Edits to a minibinder against a Stenotrophomonas DUF6911 family protein

The target was a DUF6911 family protein from an unclassified Stenotrophomonas.

Target sequence: MSGSKRDAVVLEMRSLDRTMDPPARFVSQPDWSCVLTAIRDVFEKDGFVYLKVLAPVGSFVKEVSMKAIDGRYRVVVLTRSDDPKMAVLEWRQENDSDVMKQVRFGGDEWDVRTICTDISVAERVFKEVHDSGDIVDGLSCMKSQWDLG

Starting binder sequence: MDRRERRRRLIRRFIRELRELIEELEREGVDPEVVESRFSDVILLAYDELDMPSSEFERWRAELAGLQGTPDEVQARRLRERAKEFIRVLRKFE

The predicted pose of the binder on its target:
């Protein structure tokens, strides 16, 4: 088997930069340096970036996204799960000292464990999606928004 | 221009864009993936410009993603329904 079908990851990247006109940017089949630059720009300037997985259509991940405001961000994954409660996963820090504390972010209150300030976390998650169209190593940190614990 | 007038102009622009998407979805041969992509851009810009709660933004993005894998005519019909609903949401911010 040639292996080209195994490696056919088709991606789209979209990013929002309020300092631009038009503010929305679209890149088909971004290389990693393009994605990494967008992640870092969004982290620095506030905004959004997403990678959509167009192929393989069997991947668990449909999309990974990052919203960043004032040096803080959330990472969200949209999945191909048929369970509506598993359709959206959020990165959640594994920290036992978080006692249901909430913080305001993006016009809403969120569990503080879902707010990250370490850009390397987003970089690792986006890298997995970029390279494989899915998340394997990072999946243990992706929790359902409906998970009360 | 004051902030309320700018906001109203943005809302009218977003509504106009959504109406165009709805019209395109009624045409034969429409590619619903292209329309979904444009709708996602409208949601993103509206959320950012109108300070909509991020939970609503995430819900809307999840709802659109949930249409993947449905037959094109079903996806187009659902996208039309979602676009009309989003217009109603936008009017609440006017």
């Amino acid at each position: 088997m040639s292996g080209s079908k195994r490696d056919a990851v088709v991606l789209e990247m979209r990013s929002l930069d309020r300092t631009m006109d038009p503010p929305a940017r679209f890149v088909s089949q971004p290389d990693w340096s393009c994605v990494l630059t967008a992640i870092r720009d969004v982290f620095e300037k506030d905004g959004f970036v997403y990678l959509k997985v167009l192929a393989p259509v069997g991947s668990f991940v449909k999309e990974v996204s990052m919203k960043a405001i004032d040096g803080r961000y959330r990472v969200v994954v949209l999945t191909r799960s048929d369970d509506p409660k598993m359709a959206v996963l959020e990165w959640r820090q594994e920290n036992d000292s978080d006692v249901m504390k909430q913080v305001r972010f993006g016009g809403d209150e969120w569990d503080v464990r879902t707010i990250c300030t370490d850009i390397s976390v987003a970089e690792r998650v986006f890298k997995e999606v970029h390279d494989s169209g899915d998340i394997v190593d990072g999946l243990s940190c992706m929790k359902s928004q409906w998970d009360l614990g | 221009m004051d902030r309320r007038e700018r906001r109203r102009r943005l809302i009218r622009r977003f509504i106009r864009e959504l109406r165009e998407l709805i019209e395109e979805l009624e045409r034969e041969g429409v590619d619903p993936e292209v329309v979904e992509s444009r709708f996602s851009d409208v949601i993103l810009l509206a959320y950012d410009e109108l300070d909509m709660p991020s939970s609503e933004f995430e819900r809307w993005r999840a709802e659109l993603a949930g249409l993947q894998g449905t037959p094109d005519e079903v996806q187009a019909r659902r996208l039309r329904e979602r676009a009309k609903e989003f217009i109603r949401v936008l009017r609440k911010f006017e």

Nothing was measured experimentally, and all structures and binding effects are computational predictions.

Trial 1. D41Y replaced an aspartate in the binder's second helix that lay against the target's Arg14 and formed a salt bridge with it. Modelled in complex with the target, the variant was seemingly a weaker binder than the starting design, which remained the current lead. It could not be placed reliably on the target. Tyrosine is uncharged and much larger than aspartate, and its ring may have been hard to accommodate beside Arg14.

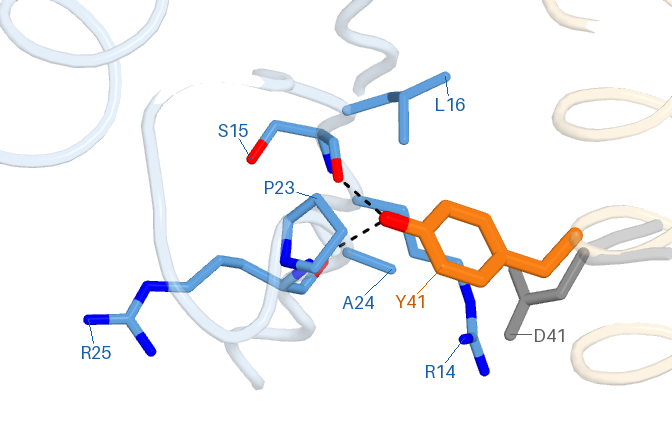
The D41Y site with target residues Arg14, Leu16, Pro23 and Ala24, showing the old side chain in gray, the new one in orange and the target's residues in blue. Only one of the repeated predictions is pictured each time, with dashes for its possible hydrogen bonds; the text goes by what most predictions agree on, which may be fewer bonds.

Trial 2. R61P changed an arginine in the binder's third helix that rested on the target's Tyr50 and paired with its Glu63. With this edit, the complex was predicted to be far less stable, and the current lead was kept. No dependable binding arrangement emerged. Proline can supply neither the reach nor the charge of arginine, and because it lacks a backbone NH, it may also have distorted the helix.

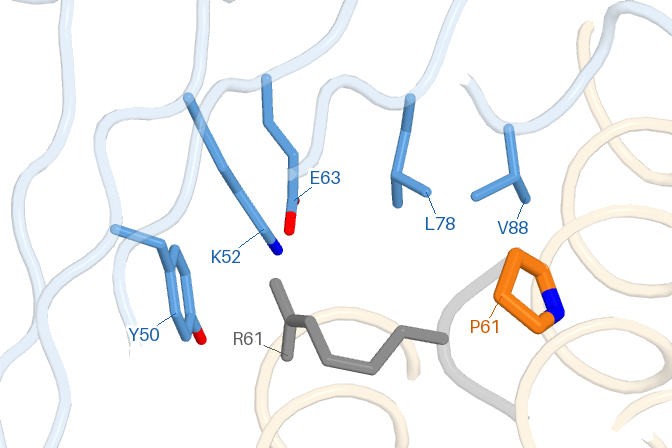
The R61P site with target residues Tyr50, Lys52, Glu63 and Leu78.

Trial 3. E58K reversed a charge in the third helix, where the binder's Glu58 formed a salt bridge with the target's Arg74, lay against Trp110 and hydrogen-bonded to Gln145. Relative to the current lead, predicted binding deteriorated sharply, and the edit was dropped. The variant's position on the target was uncertain. A likely cause was repulsion between the new lysine and the target's Arg74.

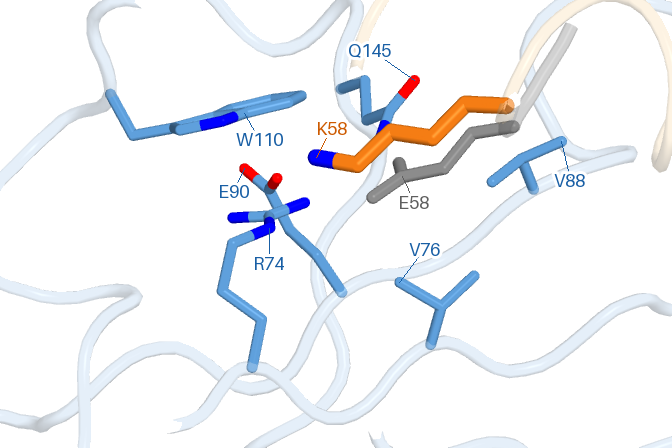
The E58K variant laid onto the earlier design's pose, with target residues Arg74, Val76, Trp110 and Gln145.

Trial 4. L45E put an acid in place of a second-helix leucine that only grazed the target's Leu16 and Pro23. The modelled variant seemed about as good a binder as the current lead and was not adopted. Glu45 made no lasting contact with the target. The leucine had probably contributed little, and a charge at this peripheral position appeared to be tolerated.

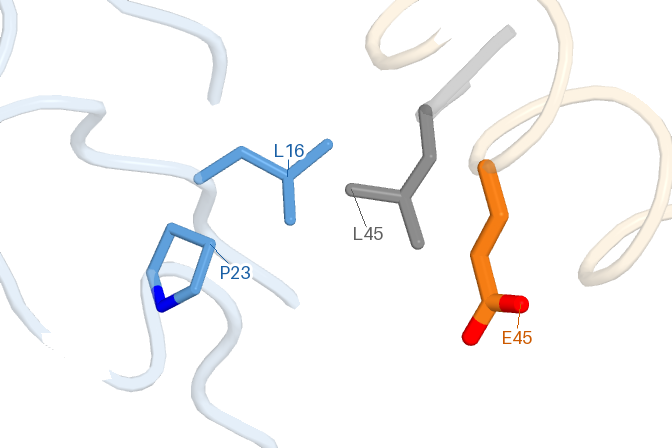
The L45E site with target residues Leu16 and Pro23.

Trial 5. F57Y and A65V were made together in the third helix. The binder's Phe57 lay against the target's Phe48, while Ala65 touched the target's Leu78 and made a backbone hydrogen bond to its Lys62. Once the binder acquired both edits, the complex was predicted to be more stable, and this variant became the current lead. Tyr57 kept the contact with Phe48, and Val65 packed against both Lys62 and Leu78. Elsewhere, the binder's Leu44 gained contact with the target's Arg14, and its Arg61 came near the like-charged target residue Lys52. The binder's Ser54 lost its backbone-to-backbone hydrogen bond with the target's Gly106 and its hydrogen bond to Trp110. Valine may have covered the nonpolar surface of Leu78 and the Lys62 stem better than alanine, but the effects of the two edits could not be separated.

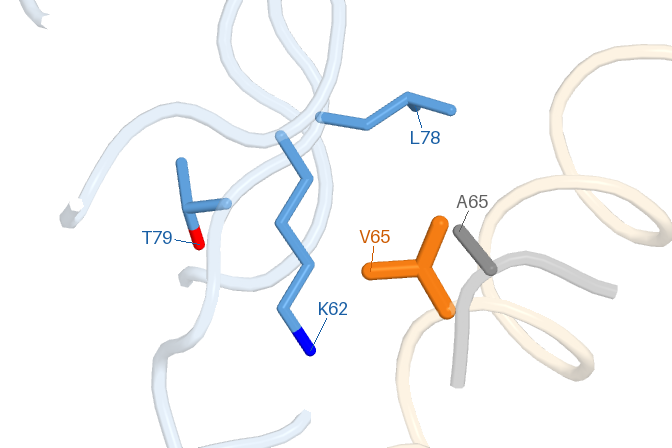
The A65V site with target residues Lys62, Leu78 and Thr79.

Trial 6. L45V shortened the binder's Leu45, which in the current lead just brushed the target's Ala24. Predicted binding improved, and the edit was carried forward. Val45 was likewise only in slight contact with Ala24. Elsewhere, the binder's Arg61 settled against the target's Tyr50, and its Gln68 stopped packing against the target's Lys62. A small shift in how the binder sat may have helped, but the contacts at position 45 did not explain the gain.

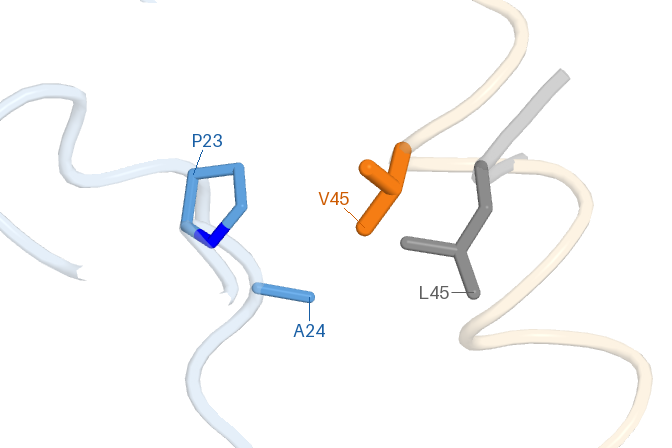
The L45V site with target residues Pro23 and Ala24.

Trial 7. R13K and R38F altered arginines in the binder's first and second helices, neither of which touched the target consistently. In the modelled complex, the double variant appeared to be a weaker binder, and the current lead stood. Neither new residue engaged the target steadily, and the binder's Arg61 was no longer close to the target's Lys52. These contacts did not account for the decline.

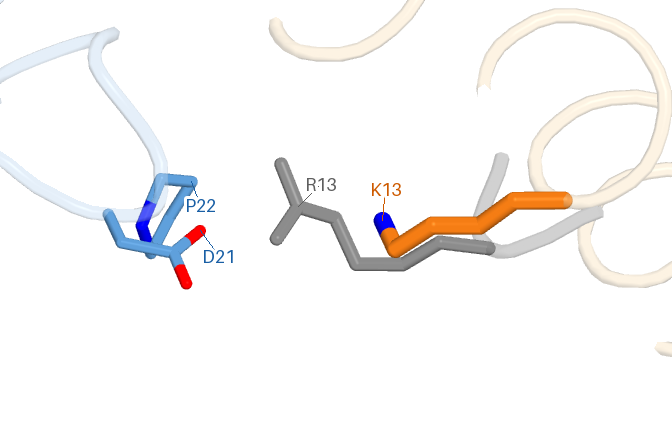
The R13K site with target residues Asp21 and Pro22.

Trial 8. E58L made position 58 of the third helix nonpolar. In the current lead, the binder's Glu58 paired with the target's Arg74 and lay against its Val76. With leucine there, the complex was expected to be more stable, and the variant became the current lead. Leu58 kept the contact with Val76 and gave up the salt bridge. The site beside Val76 probably suited a hydrocarbon side chain better than a charged one. This also suggested that the lysine in trial 3 had suffered from its positive charge more than from the missing salt bridge.

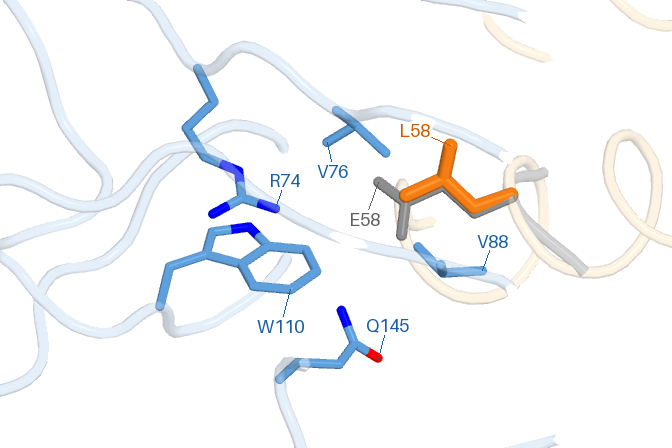
The E58L site with target residues Arg74, Val76, Val88 and Trp110.

Trial 9. L44E and Y57R introduced charges into the second and third helices. The binder's Leu44 sat against the target's Arg14, Leu16 and Phe48, and its Tyr57 met the same Phe48. Against the current lead, computed binding fell steeply, and both edits were discarded. The model gave no trustworthy placement for the variant. Burying charged groups against Leu16 and Phe48 would cost them their hydration and remove nonpolar packing, which was the probable cause, although neither edit was tested alone.

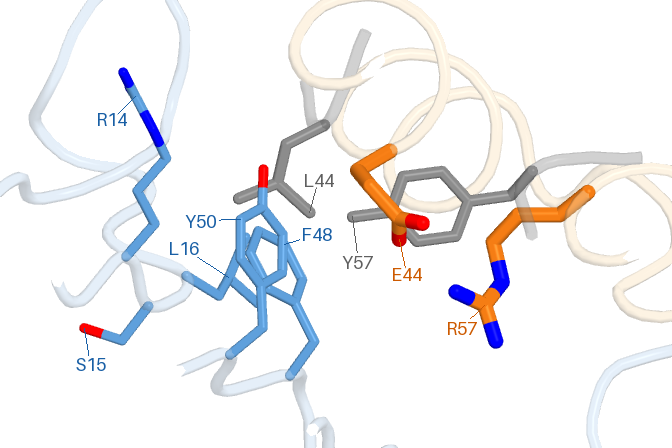
The L44E and Y57R sites with target residues Arg14, Leu16, Phe48 and Tyr50.

Trial 10. E33F and E36K replaced two acids in the second helix. The binder's Glu33 made only glancing contact with the target's Lys52, whereas Glu36 formed a salt bridge with that lysine and lay near the target's like-charged Glu12. The modelled variant was seemingly a much weaker binder, so the current lead was unchanged. Phe33 rested against Glu12, and Lys36 sat close to Lys52. Turning an attractive pair into a repulsive one plausibly did the damage, though the phenylalanine may have contributed.

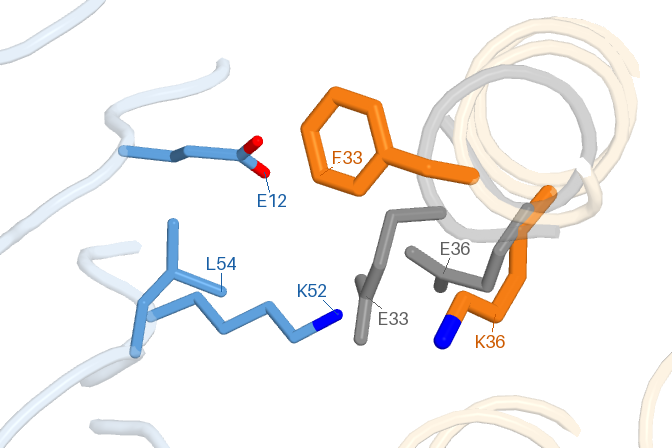
The E33F and E36K sites with target residues Glu12, Lys52 and Leu54.

Trial 11. D51E lengthened an acid in the loop between the binder's second and third helices, where Asp51 had no regular contact with the target. With this edit, the complex was predicted to be about as stable as before, and the current lead was retained. Glu51 also stayed clear of the target. Keeping the same charge away from the interface presumably changed little.

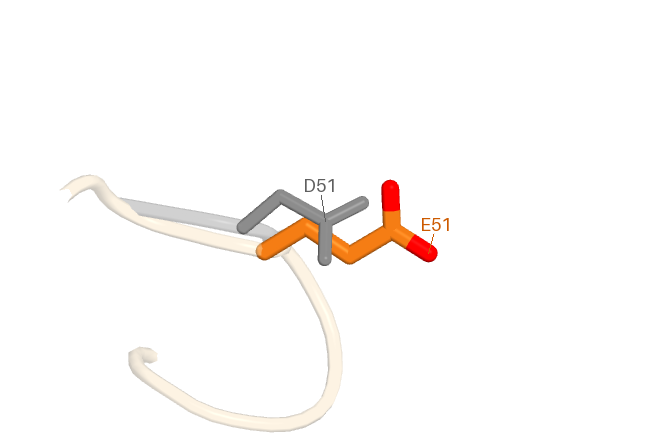
The D51E site, with no target residue near enough to be drawn.

Trial 12. D41T and S54D removed an acid from the second helix and added one to the third. The binder's Asp41 formed a salt bridge with the target's Arg14 and touched its Ala24. The binder's Ser54 hydrogen-bonded to the backbone of the target's Gly106 and, through its own backbone, to Asp108. Predicted binding improved over the current lead, and both edits were carried forward. Thr41 hydrogen-bonded to Arg14, and the binder's Leu44 gained contact with the target's Ser15. Asp54 packed against the target's Lys67 and Trp110, formed a salt bridge with Lys67, and kept the backbone bond to Asp108 despite their like charges. The new ion pair may have outweighed that repulsion, but neither edit could be credited alone. Position 41 appeared not to need a charge, which favored bulk as the explanation for trial 1.

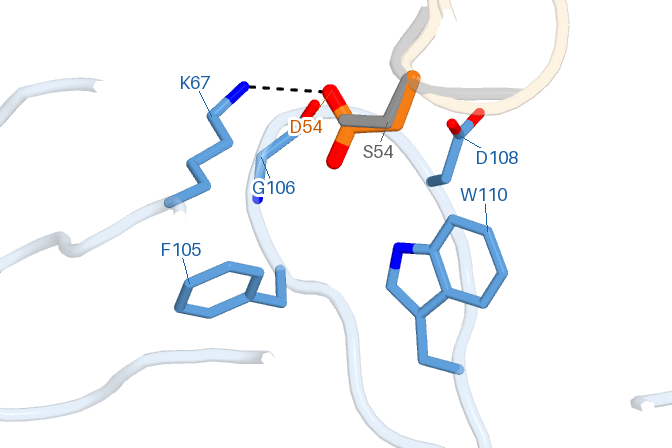
The S54D site with target residues Lys67, Gly106, Asp108 and Trp110.

Trial 13. L44I and V65R changed two nonpolar contacts. In the second helix, the binder's Leu44 touched the target's Arg14, Ser15, Leu16 and Phe48. In the third, Val65 touched the target's Lys62, Glu63 and Leu78. When modelled with the target, the variant appeared to bind far more weakly than the current lead and was set aside. Its binding position could not be established with confidence. Arginine may have crowded Leu78 and repelled Lys62, and isoleucine, which branches closer to the backbone, may have fitted the leucine's site poorly. Either or both could have been responsible.

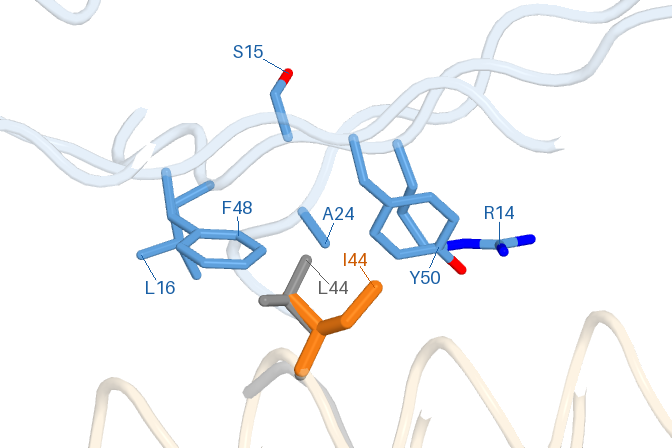
The L44I variant laid onto the earlier design's pose, with target residues Arg14, Ser15, Leu16 and Phe48.

Trial 14. D54S restored the starting serine, and Q68E added an acid to the loop after the third helix. The binder's Asp54 had contacted the target's Lys67, Trp110 and Asp108, and its Gln68 had hydrogen-bonded to the backbone of the target's Val53. With both edits, the complex was expected to be less stable, and the current lead remained. Ser54 hydrogen-bonded to the target's Gly106 and Asp108 but lacked the salt bridge to Lys67. Glu68 traded the Val53 bond for packing and a salt bridge with the target's Lys52. The binder's Tyr47 also lost its hydrogen bond to Lys67, and Val65 lost contact with the target's Glu63. A looser hold on Lys67 was one plausible cause. Another was that glutamate, unlike glutamine, cannot donate a side-chain hydrogen bond to a backbone carbonyl.

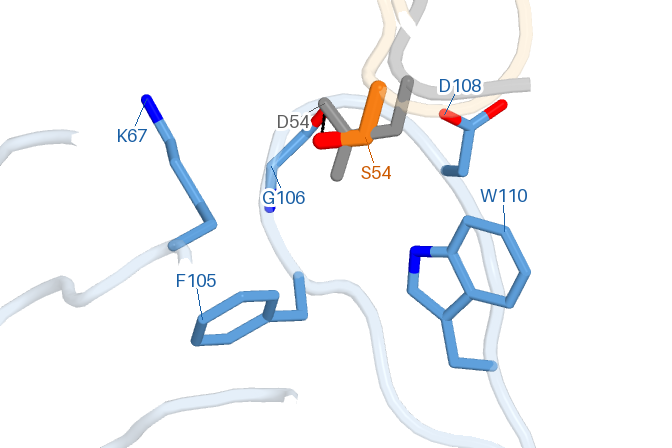
The D54S site with target residues Lys67, Phe105, Gly106, Asp108 and Trp110.

Trial 15. R61K was combined with Q68E. The binder's Arg61 lay against the target's Tyr50 and Leu78 and paired with Glu63, close to Lys52, while Gln68 bonded to the target's Val53 backbone. Compared with the current lead, computed binding worsened, and neither edit was kept. Lys61 retained only the Glu63 salt bridge, and Glu68 paired with the target's Lys52 and Lys62. The binder's Asp54 gained a backbone hydrogen bond with the target's Gly106, but Ser40 and Val65 stopped packing against the target's Arg14 and Glu63, respectively. The binder's Glu36 was also no longer near the target's Glu12. Lysine lacks arginine's flat guanidinium group, which may explain the lost packing on Tyr50. Q68E was shared with trial 14, however, and could have contributed to both declines.

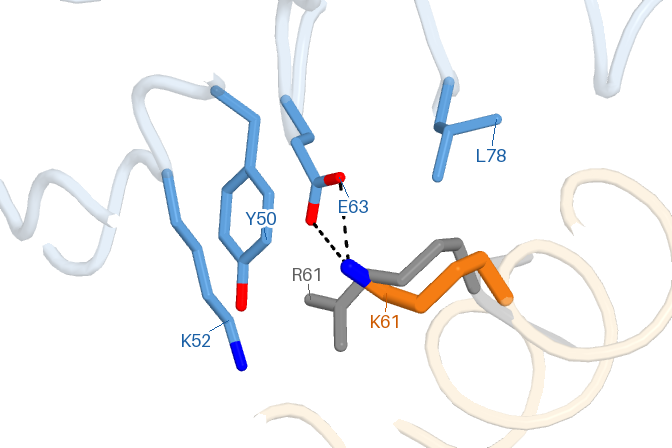
The R61K site with target residues Tyr50, Lys52, Glu63 and Leu78.

Trial 16. Y47H and R61H placed histidines in the second and third helices. The binder's Tyr47 packed against the target's Phe48 and Lys67 and hydrogen-bonded to the latter, while Arg61 spanned the target's Tyr50, Leu78 and Glu63. The modelled variant was seemingly a far weaker binder, and the current lead was kept. No reliable arrangement of the complex was found. Histidine is shorter than either residue and mostly neutral, so it probably could not reproduce their packing and polar contacts. The share of each edit was unresolved.

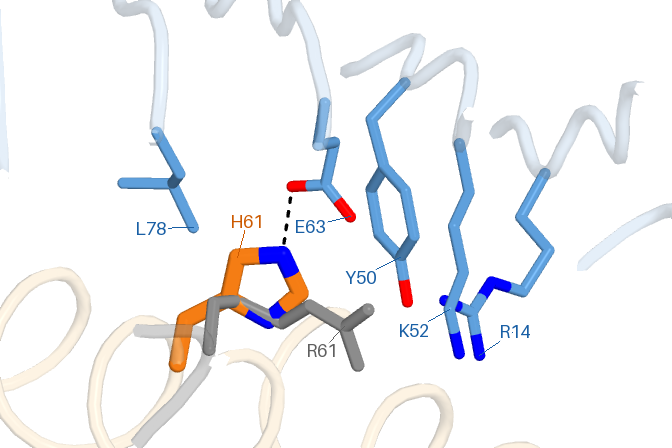
The R61H site with target residues Arg14, Tyr50, Lys52, Glu63 and Leu78.

The best design overall came from trial 12 and carried D41T, L45V, S54D, F57Y, E58L and A65V. It was predicted to bind far better than the starting design, and its interface was modelled with confidence.

Final binder sequence: MDRRERRRRLIRRFIRELRELIEELEREGVDPEVVESRFSTVILVAYDELDMPDSEYLRWRAELVGLQGTPDEVQARRLRERAKEFIRVLRKFE

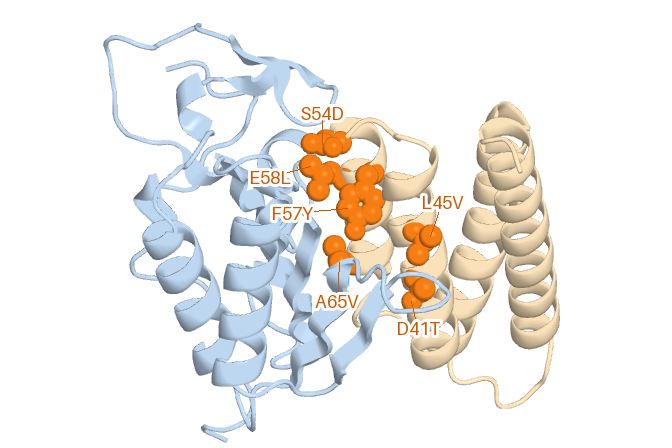
The whole final complex, with the target in pale blue, the binder in pale orange and the side chains that differ from the start as orange spheres.

The predictions favored a binder whose second and third helices laid nonpolar and aromatic side chains across the target's strands. Leu44, Tyr47 and Tyr57 gathered around the target's Phe48, with Leu44 also reaching Leu16. Leu58 covered the target's Val76, where it did better than a salt-bridging glutamate, and Val65 met the target's Leu78. At the edge, valine was preferred at binder position 45, for reasons the contacts left unclear.

Around this core, the favored polar residues were an acid at binder position 36 for the target's Lys52, a small hydrogen-bonding side chain at 41 for Arg14, and aspartate at 54 for Lys67. Arginine at 61 both packed on the target's Tyr50 and paired with Glu63, and glutamine at 68 reached the target's Val53 backbone. Several of these preferences rested on paired edits and were correspondingly less certain.

The predictions argued against a bulky ring at binder position 41, lysine at 58 and proline at 61. In paired edits, they also disfavored a positive charge at 36, charges at 44, 57 or 65, isoleucine at 44, histidine at 47, shorter side chains at 61 and glutamate at 68. Added salt bridges did not by themselves ensure better predicted binding, and the favored designs kept their nonpolar packing intact.